Walking a nanobody across the end of an ACT domain, one design at a time

The most distinctive residue of this site is Phe105, the last residue of the target chain as modelled here. It is a large, greasy aromatic ring in a loop at the very end of the protein, and much of the binder's surface gathers around it. The target is an ACT domain-containing protein from Paracoccaceae, and the sequence used may be one domain of a longer protein.

Target sequence: MRDSCVTADESSAPIPISDIARSRADFPAARITFHLELVCQGLGGLAALCEVLDRAGLGLRALRVSEGGRVSCLLQDDPAADLTGLAVRLPQVAVLVSWQTQIAF

Near Phe105 lie a second aromatic, Phe27, with Pro28 and Ala29 in the same loop. A strand running from Trp99 to Ala104 supplies Ile103, and helical residues Asp19, Ser23 and Asp26 add a polar, partly negative rim. The site therefore offers a greasy center with acidic groups close by.

The binder is a nanobody, a single antibody domain that usually grips its target through three loops, CDR1, CDR2 and CDR3. Its residues are numbered sequentially along the chain shown.

Starting binder sequence: QVQLVESGGGLVQAGGSLRLSCAASGSISSIEDVGWYRQAPGKERELVAAIRIDSDKTYYADSVKGRFTISRDNAKNTVYLQMNSLKPEDTAVYYCAATDGEDDYDYWGQGTQVTVSS

All the structures and rankings described here are computed; nobody has measured them. In the starting model, the binder's Asp33, Leu47, Ala50, Thr99 and Asp106 all lie against Phe105, and Tyr37 hydrogen-bonds to that residue's backbone. Arg52 covers Phe27 and Pro28, Lys57 rests on Asp26, and Tyr59 sits against Phe27 and Ile103 while hydrogen-bonding to the backbone of Ile103. Each design below is compared with the current lead, which at first is this starting binder.

The first design carries V34M, in CDR1. It ranks higher than the starting binder and becomes the current lead. Neither Val34 nor Met34 has a steady contact with the target, so the gain isn't explained by direct contact. The one listed change is elsewhere: the binder's Tyr105, in CDR3, now lies against the target's Phe105. Met is longer and more flexible than Val, so the edit may act through the binder's own packing, but that is an inference.

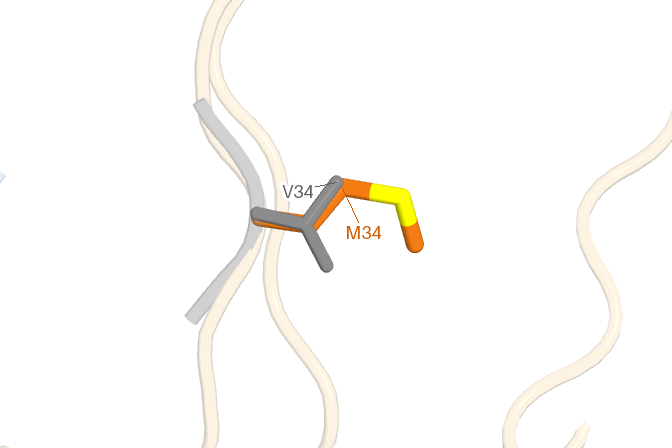
V34M in close-up, with the old side chain in gray and the new one in orange; target residues are blue in these views, but none is close enough to be drawn here. Dashes in these pictures mark polar contacts in a single prediction; the text counts only contacts that most of the models share.

Next comes R52Y, in CDR2. This design ranks far lower, and the current lead stays. Arg52 lies along the target's Phe27 and Pro28. With Tyr52 the model can't settle on a reliable placement, so there are no new contacts to interpret. Tyr can cover greasy residues too, but it lacks Arg's positive charge, which may matter beside an acidic rim.

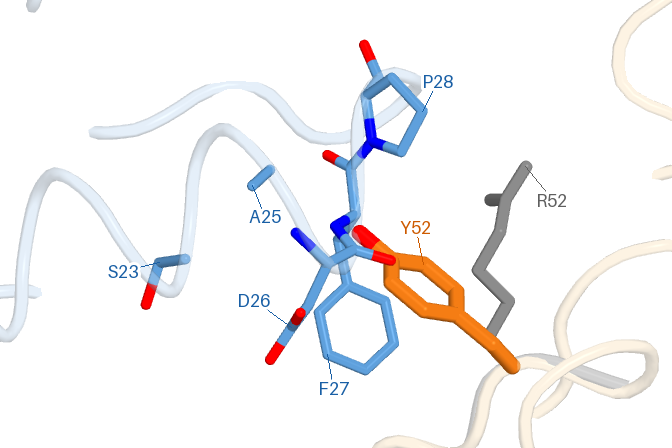
R52Y in close-up, the variant laid onto the earlier design's pose, with target residues Ser23, Ala25, Asp26, Phe27 and Pro28.

The third design tests Y59N, also in CDR2. The edit is predicted to be harmless: the design ranks about level with the current lead, which is kept. Tyr59 sits against Phe27 and Ile103. Asn59 still reaches both and adds a hydrogen bond to Ser23. Perhaps the new polar contact offsets the loss of a large ring, leaving little net change.

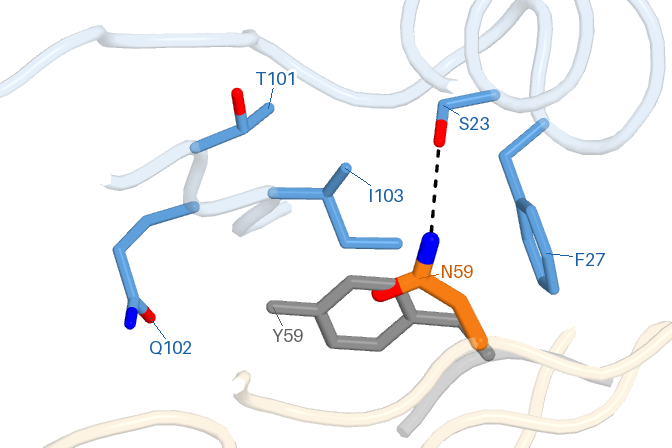
Y59N in close-up, with target residues Ser23, Phe27, Thr101, Gln102 and Ile103.

The fourth design makes two edits together, D54S + D106N, the first in CDR2 and the second in CDR3. The pair is predicted to be helpful, and the design becomes the current lead. Position 54 has no steady target contact before or after. Asp106 touched Phe105 in the starting model but has no steady contact in the lead being edited; Asn106 lies against Phe105 and hydrogen-bonds to its backbone. The binder's Tyr105 loses its own contact with Phe105. Asn is neutral where Asp is charged, which may suit this greasy spot better, but the edits were never separated, so neither can claim the gain.

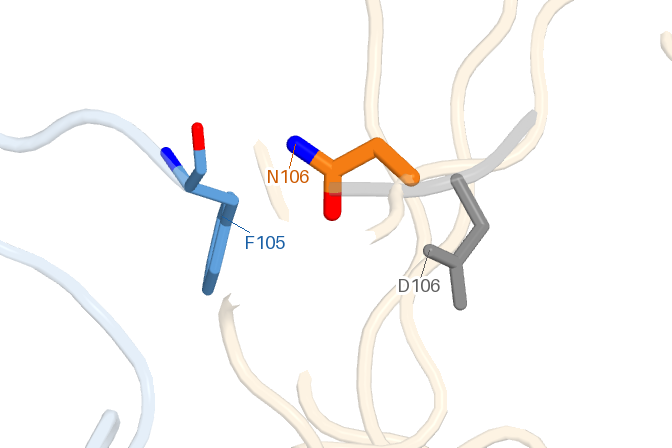
D106N in close-up, with target residue Phe105.

Position 59 returns with Y59F. The design ranks higher and takes over as the current lead. Tyr59 touches Phe27 and Ile103; Phe59 keeps both and adds Gln102. The edit removes only a hydroxyl group, leaving a ring that is less polar. A plausible reading is that a fully greasy side chain suits the neighborhood of Phe27 and Ile103 better than a polar one.

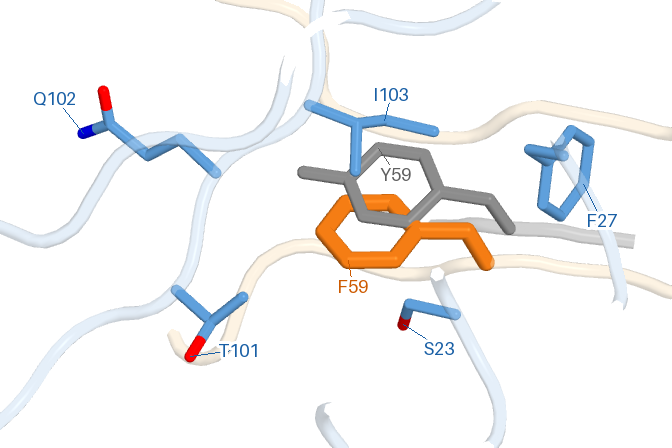
Y59F in close-up, with target residues Ser23, Phe27, Thr101, Gln102 and Ile103.

T99S is the sixth design, in CDR3. It ranks level with the current lead, which stays in place. Thr99 lies against Phe105, and Ser99 does the same. Both side chains are small and carry a hydroxyl, so the similar result is unsurprising; the edit removes just one methyl group.

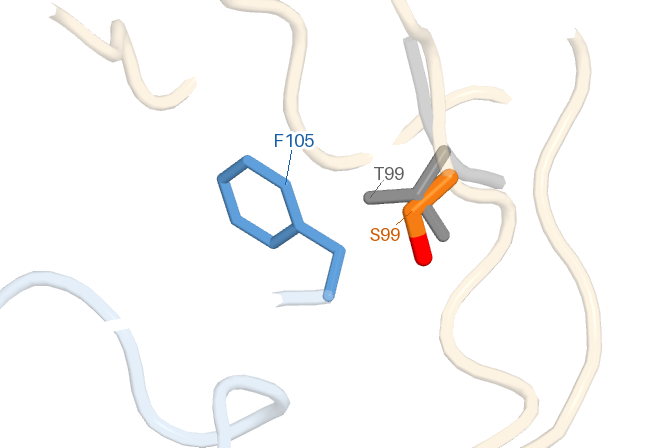
T99S in close-up, with target residue Phe105.

K57N, in CDR2, follows. This design ranks lower, and the current lead is unchanged. Lys57 rests against the target's Asp26. Asn57 stays there and even gains a hydrogen bond to it, so the contact list alone would not suggest a loss. The likely difference is charge: Lys is positive and Asp negative, whereas Asn is neutral.

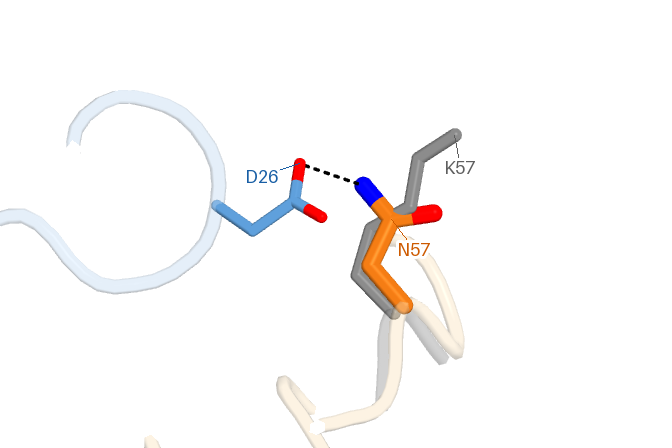
K57N in close-up, with target residue Asp26.

The eighth design makes the edit D33M, in CDR1. It is predicted to be harmless, neither gaining nor losing noticeable ground, and the lead carries on. Asp33 touches Phe105; Met33 touches Phe105, Phe27 and Ala29. Arg52 also gains a hydrogen bond to the backbone of Asp26, while Ala50 loses its contact with Phe27. The larger, greasier side chain reaches more of the target, yet the contacts don't show why this brings no predicted benefit.

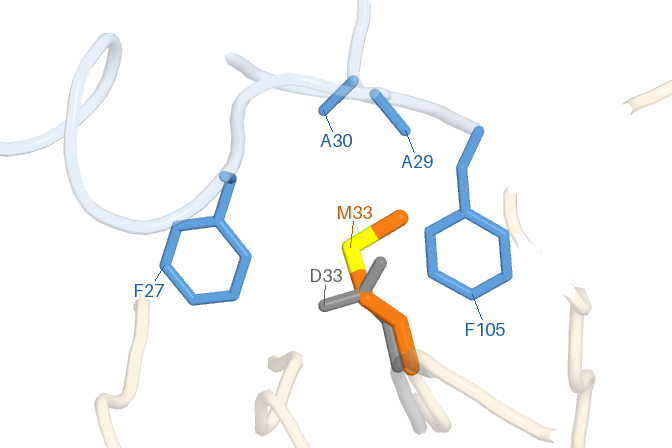
D33M in close-up, with target residues Phe27, Ala29, Ala30 and Phe105.

With F59K, position 59 is edited again, this time from the Phe now in the lead. The edit is predicted to be harmful, and the lead keeps Phe59. Phe59 touches Phe27, Gln102 and Ile103. Lys59 forms a salt bridge with Asp19 and a hydrogen bond to Ser23, and still touches Phe27, Thr101 and Ile103. Around it, Glu32 reaches Ala29, Tyr37 gains contact with Phe105 and a hydrogen bond to the backbone of Ile103, and Leu47 lets go of Phe105. Despite the added polar contacts, a charged chain probably suits this greasy patch less well than a nonpolar ring.

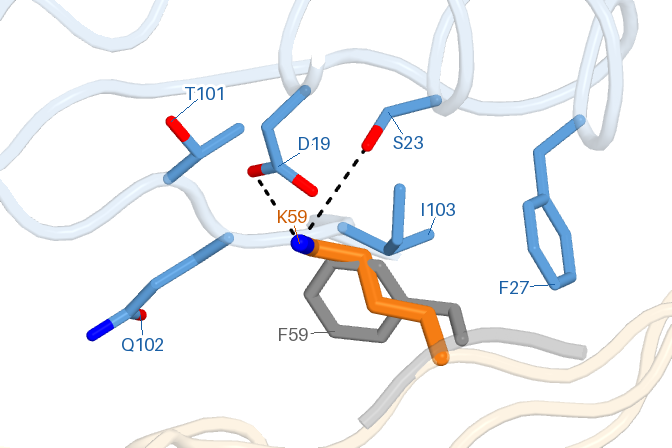
F59K in close-up, with target residues Asp19, Ser23, Phe27, Thr101, Gln102 and Ile103.

The tenth design combines I51R + K57R, both in CDR2. It ranks far lower and is not carried forward. Ile51 only grazes Phe27, and Arg51 does no more. Arg57 keeps Lys57's contact with Asp26 and adds a salt bridge to it. Arg52 gains a hydrogen bond to the backbone of Asp26 but loses Pro28. Since Arg57 keeps the positive charge, the large, charged side chain at position 51 is a natural suspect, but the pair doesn't isolate it.

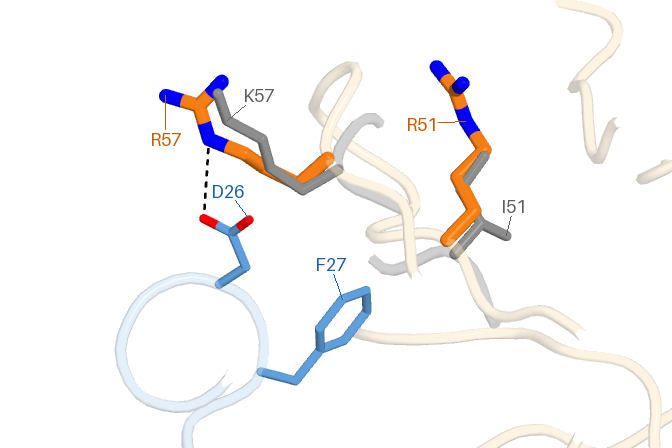
K57R and I51R in close-up, with target residues Asp26 and Phe27.

D33V takes another look at CDR1. The design ranks about the same as the current lead, which remains. Asp33 touches Phe105, while Val33 touches both Phe105 and Phe27. Arg52 gains a hydrogen bond to the backbone of Asp26, and Asp62 gains one to the backbone of Thr101; Leu47 and Ala50 both lose Phe105. These gains and losses may roughly cancel, in keeping with the flat result for Met at this position.

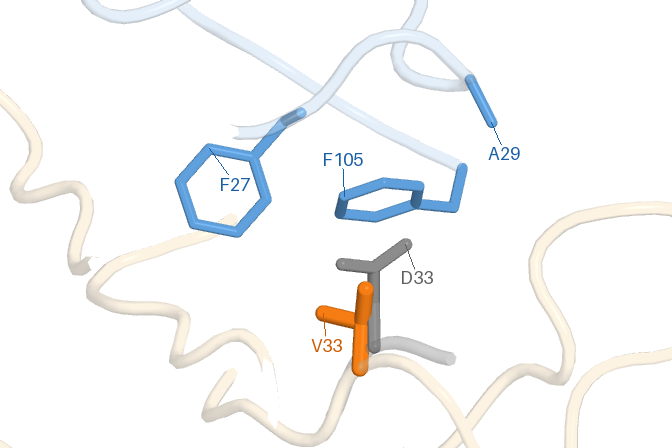
D33V in close-up, with target residues Phe27, Ala29 and Phe105.

The next edit is T99L, in CDR3. It is predicted to be helpful, and this design becomes the current lead. Thr99 and Leu99 both lie against Phe105, but Leu is larger and wholly nonpolar, a better expected match for an aromatic ring. The surroundings shift as well: Tyr37 and Ala97 now touch Phe105, while Leu47 and Ala50 no longer do.

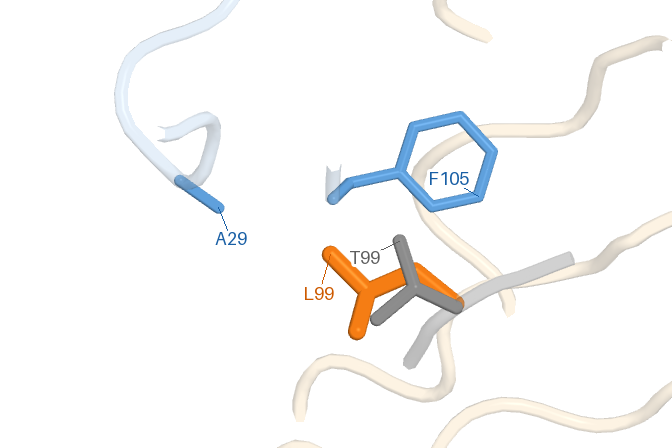
T99L in close-up, with target residues Ala29 and Phe105.

D33G + A97F are made together, in CDR1 and CDR3. The design ranks far lower, so the lead stands. In that lead, Asp33 touches Phe27 and Phe105, and Ala97 touches Phe105. The model gives no trustworthy placement for the variant, so its contacts can't be read. Gly33 has no side chain to offer, and Phe97 is much bulkier than Ala; either change could be to blame, or both.

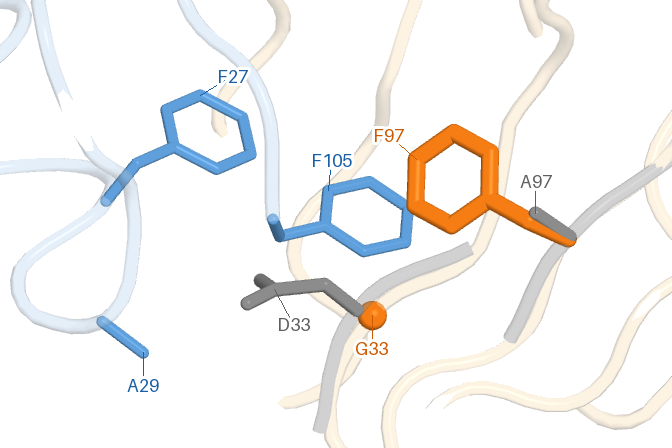
D33G and A97F in close-up, the variant laid onto the earlier design's pose, with target residues Phe27, Ala29 and Phe105.

The fourteenth design puts a polar residue at position 99 with L99N. It ranks far lower, and Leu99 is kept. Asn99 still lies against Phe105, as Leu99 does. Leu47 and Ala50 regain contact with that ring, but Tyr37 and Ala97 lose it, and Asp33 loses Phe27. The probable reason is polarity: Asn's amide is a poorer partner for an aromatic ring than Leu's greasy side chain.

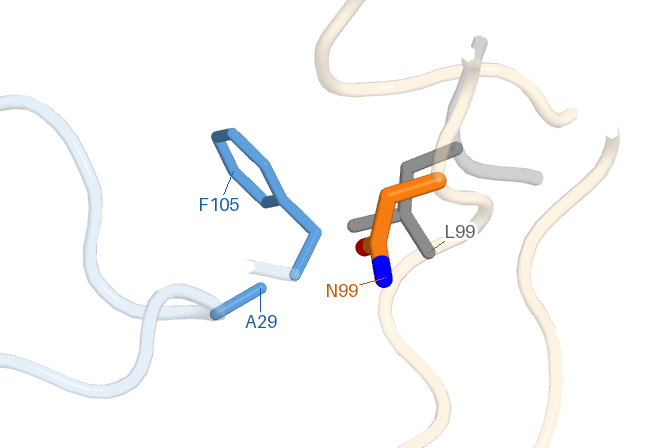
L99N in close-up, with target residues Ala29 and Phe105.

I51F + N106L pairs an edit in CDR2 with one in CDR3. Together they are predicted to be strongly harmful, and the lead is unchanged. Ile51 only skims Phe27, whereas Asn106 both touches Phe105 and hydrogen-bonds to its backbone. The variant has no dependable pose. Leu's side chain can't form a hydrogen bond, so losing that link may contribute, but the bulkier Phe51 could matter as much.

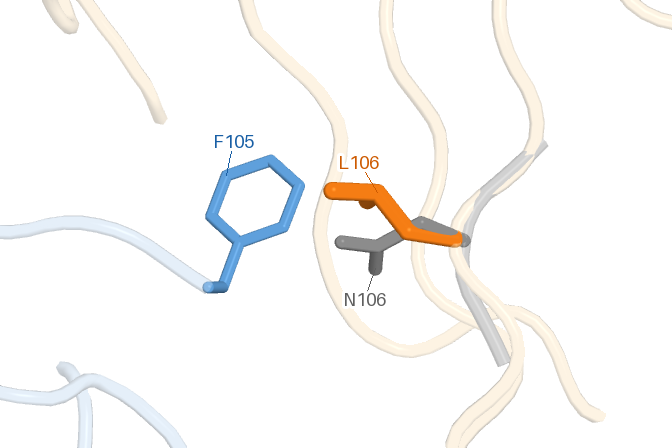
N106L in close-up, the variant laid onto the earlier design's pose, with target residue Phe105.

The last design carries A98V, in CDR3. It ranks lower, and the lead holds. Ala98 makes only marginal contact with Phe105, and so does Val98, so the contacts don't explain the drop. Val is somewhat larger, and the space around position 98 may be tight.

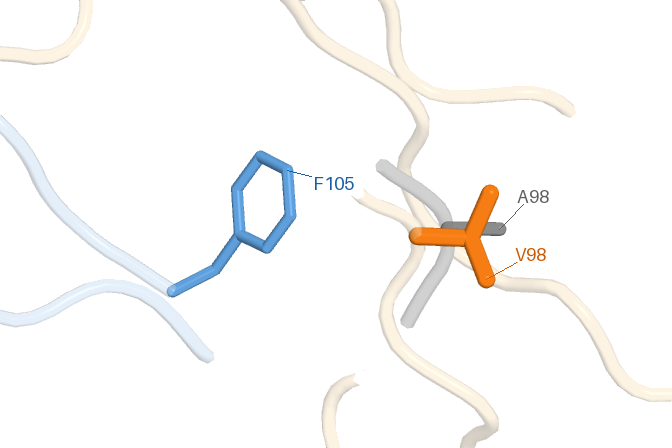
A98V in close-up, with target residue Phe105.

The overall best is therefore the design that arrived with T99L. It carries V34M + D54S + Y59F + T99L + D106N and ranks far higher than the starting binder. Its predicted interface is held with moderate confidence.

Final binder sequence: QVQLVESGGGLVQAGGSLRLSCAASGSISSIEDMGWYRQAPGKERELVAAIRISSDKTFYADSVKGRFTISRDNAKNTVYLQMNSLKPEDTAVYYCAALDGEDDYNYWGQGTQVTVSS

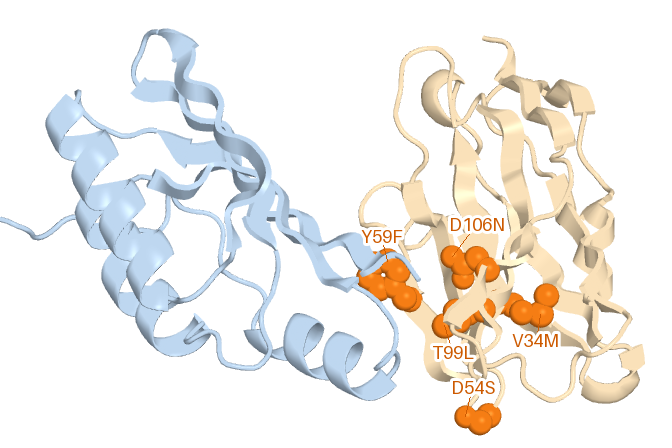
The whole final complex, with the target in pale blue, the binder in pale orange, and the side chains that differ from the start as orange spheres.

What does this target want from a binder? Above all, the predictions favor a close-fitting, mostly greasy surface around Phe105. Position 99 is the clearest case: Leu ranks above Thr, Ser merely matches Thr, and Asn falls far below Leu, though all of them touch the ring. Tyr37 and Asn106 add hydrogen bonds to the backbone of Phe105. Asn106 looks worth keeping, with the caution that both edits at that position were tested alongside another.

Position 59 faces Phe27 and Ile103, and a nonpolar aromatic is favored there. Phe ranks above Tyr, Asn only equals Tyr, and Lys ranks below Phe despite its salt bridge. Extra polar contacts are no guarantee of a better predicted binder.

Near the acidic rim, positive charge appears useful. Lys57 beside Asp26 is favored over Asn, while Arg57 remains unresolved because it was tested only with I51R. Arg52, over Phe27 and Pro28, should be kept in preference to Tyr.

Position 33 tolerates Asp, Met or Val about equally; Gly was tried only beside A97F, in a design that ranked far lower. Larger side chains at positions 51, 97 and 98 call for caution: every design containing one ranks lower, although only A98V was tested alone. Finally, V34M is a reminder that a residue without steady target contact can still shift the prediction.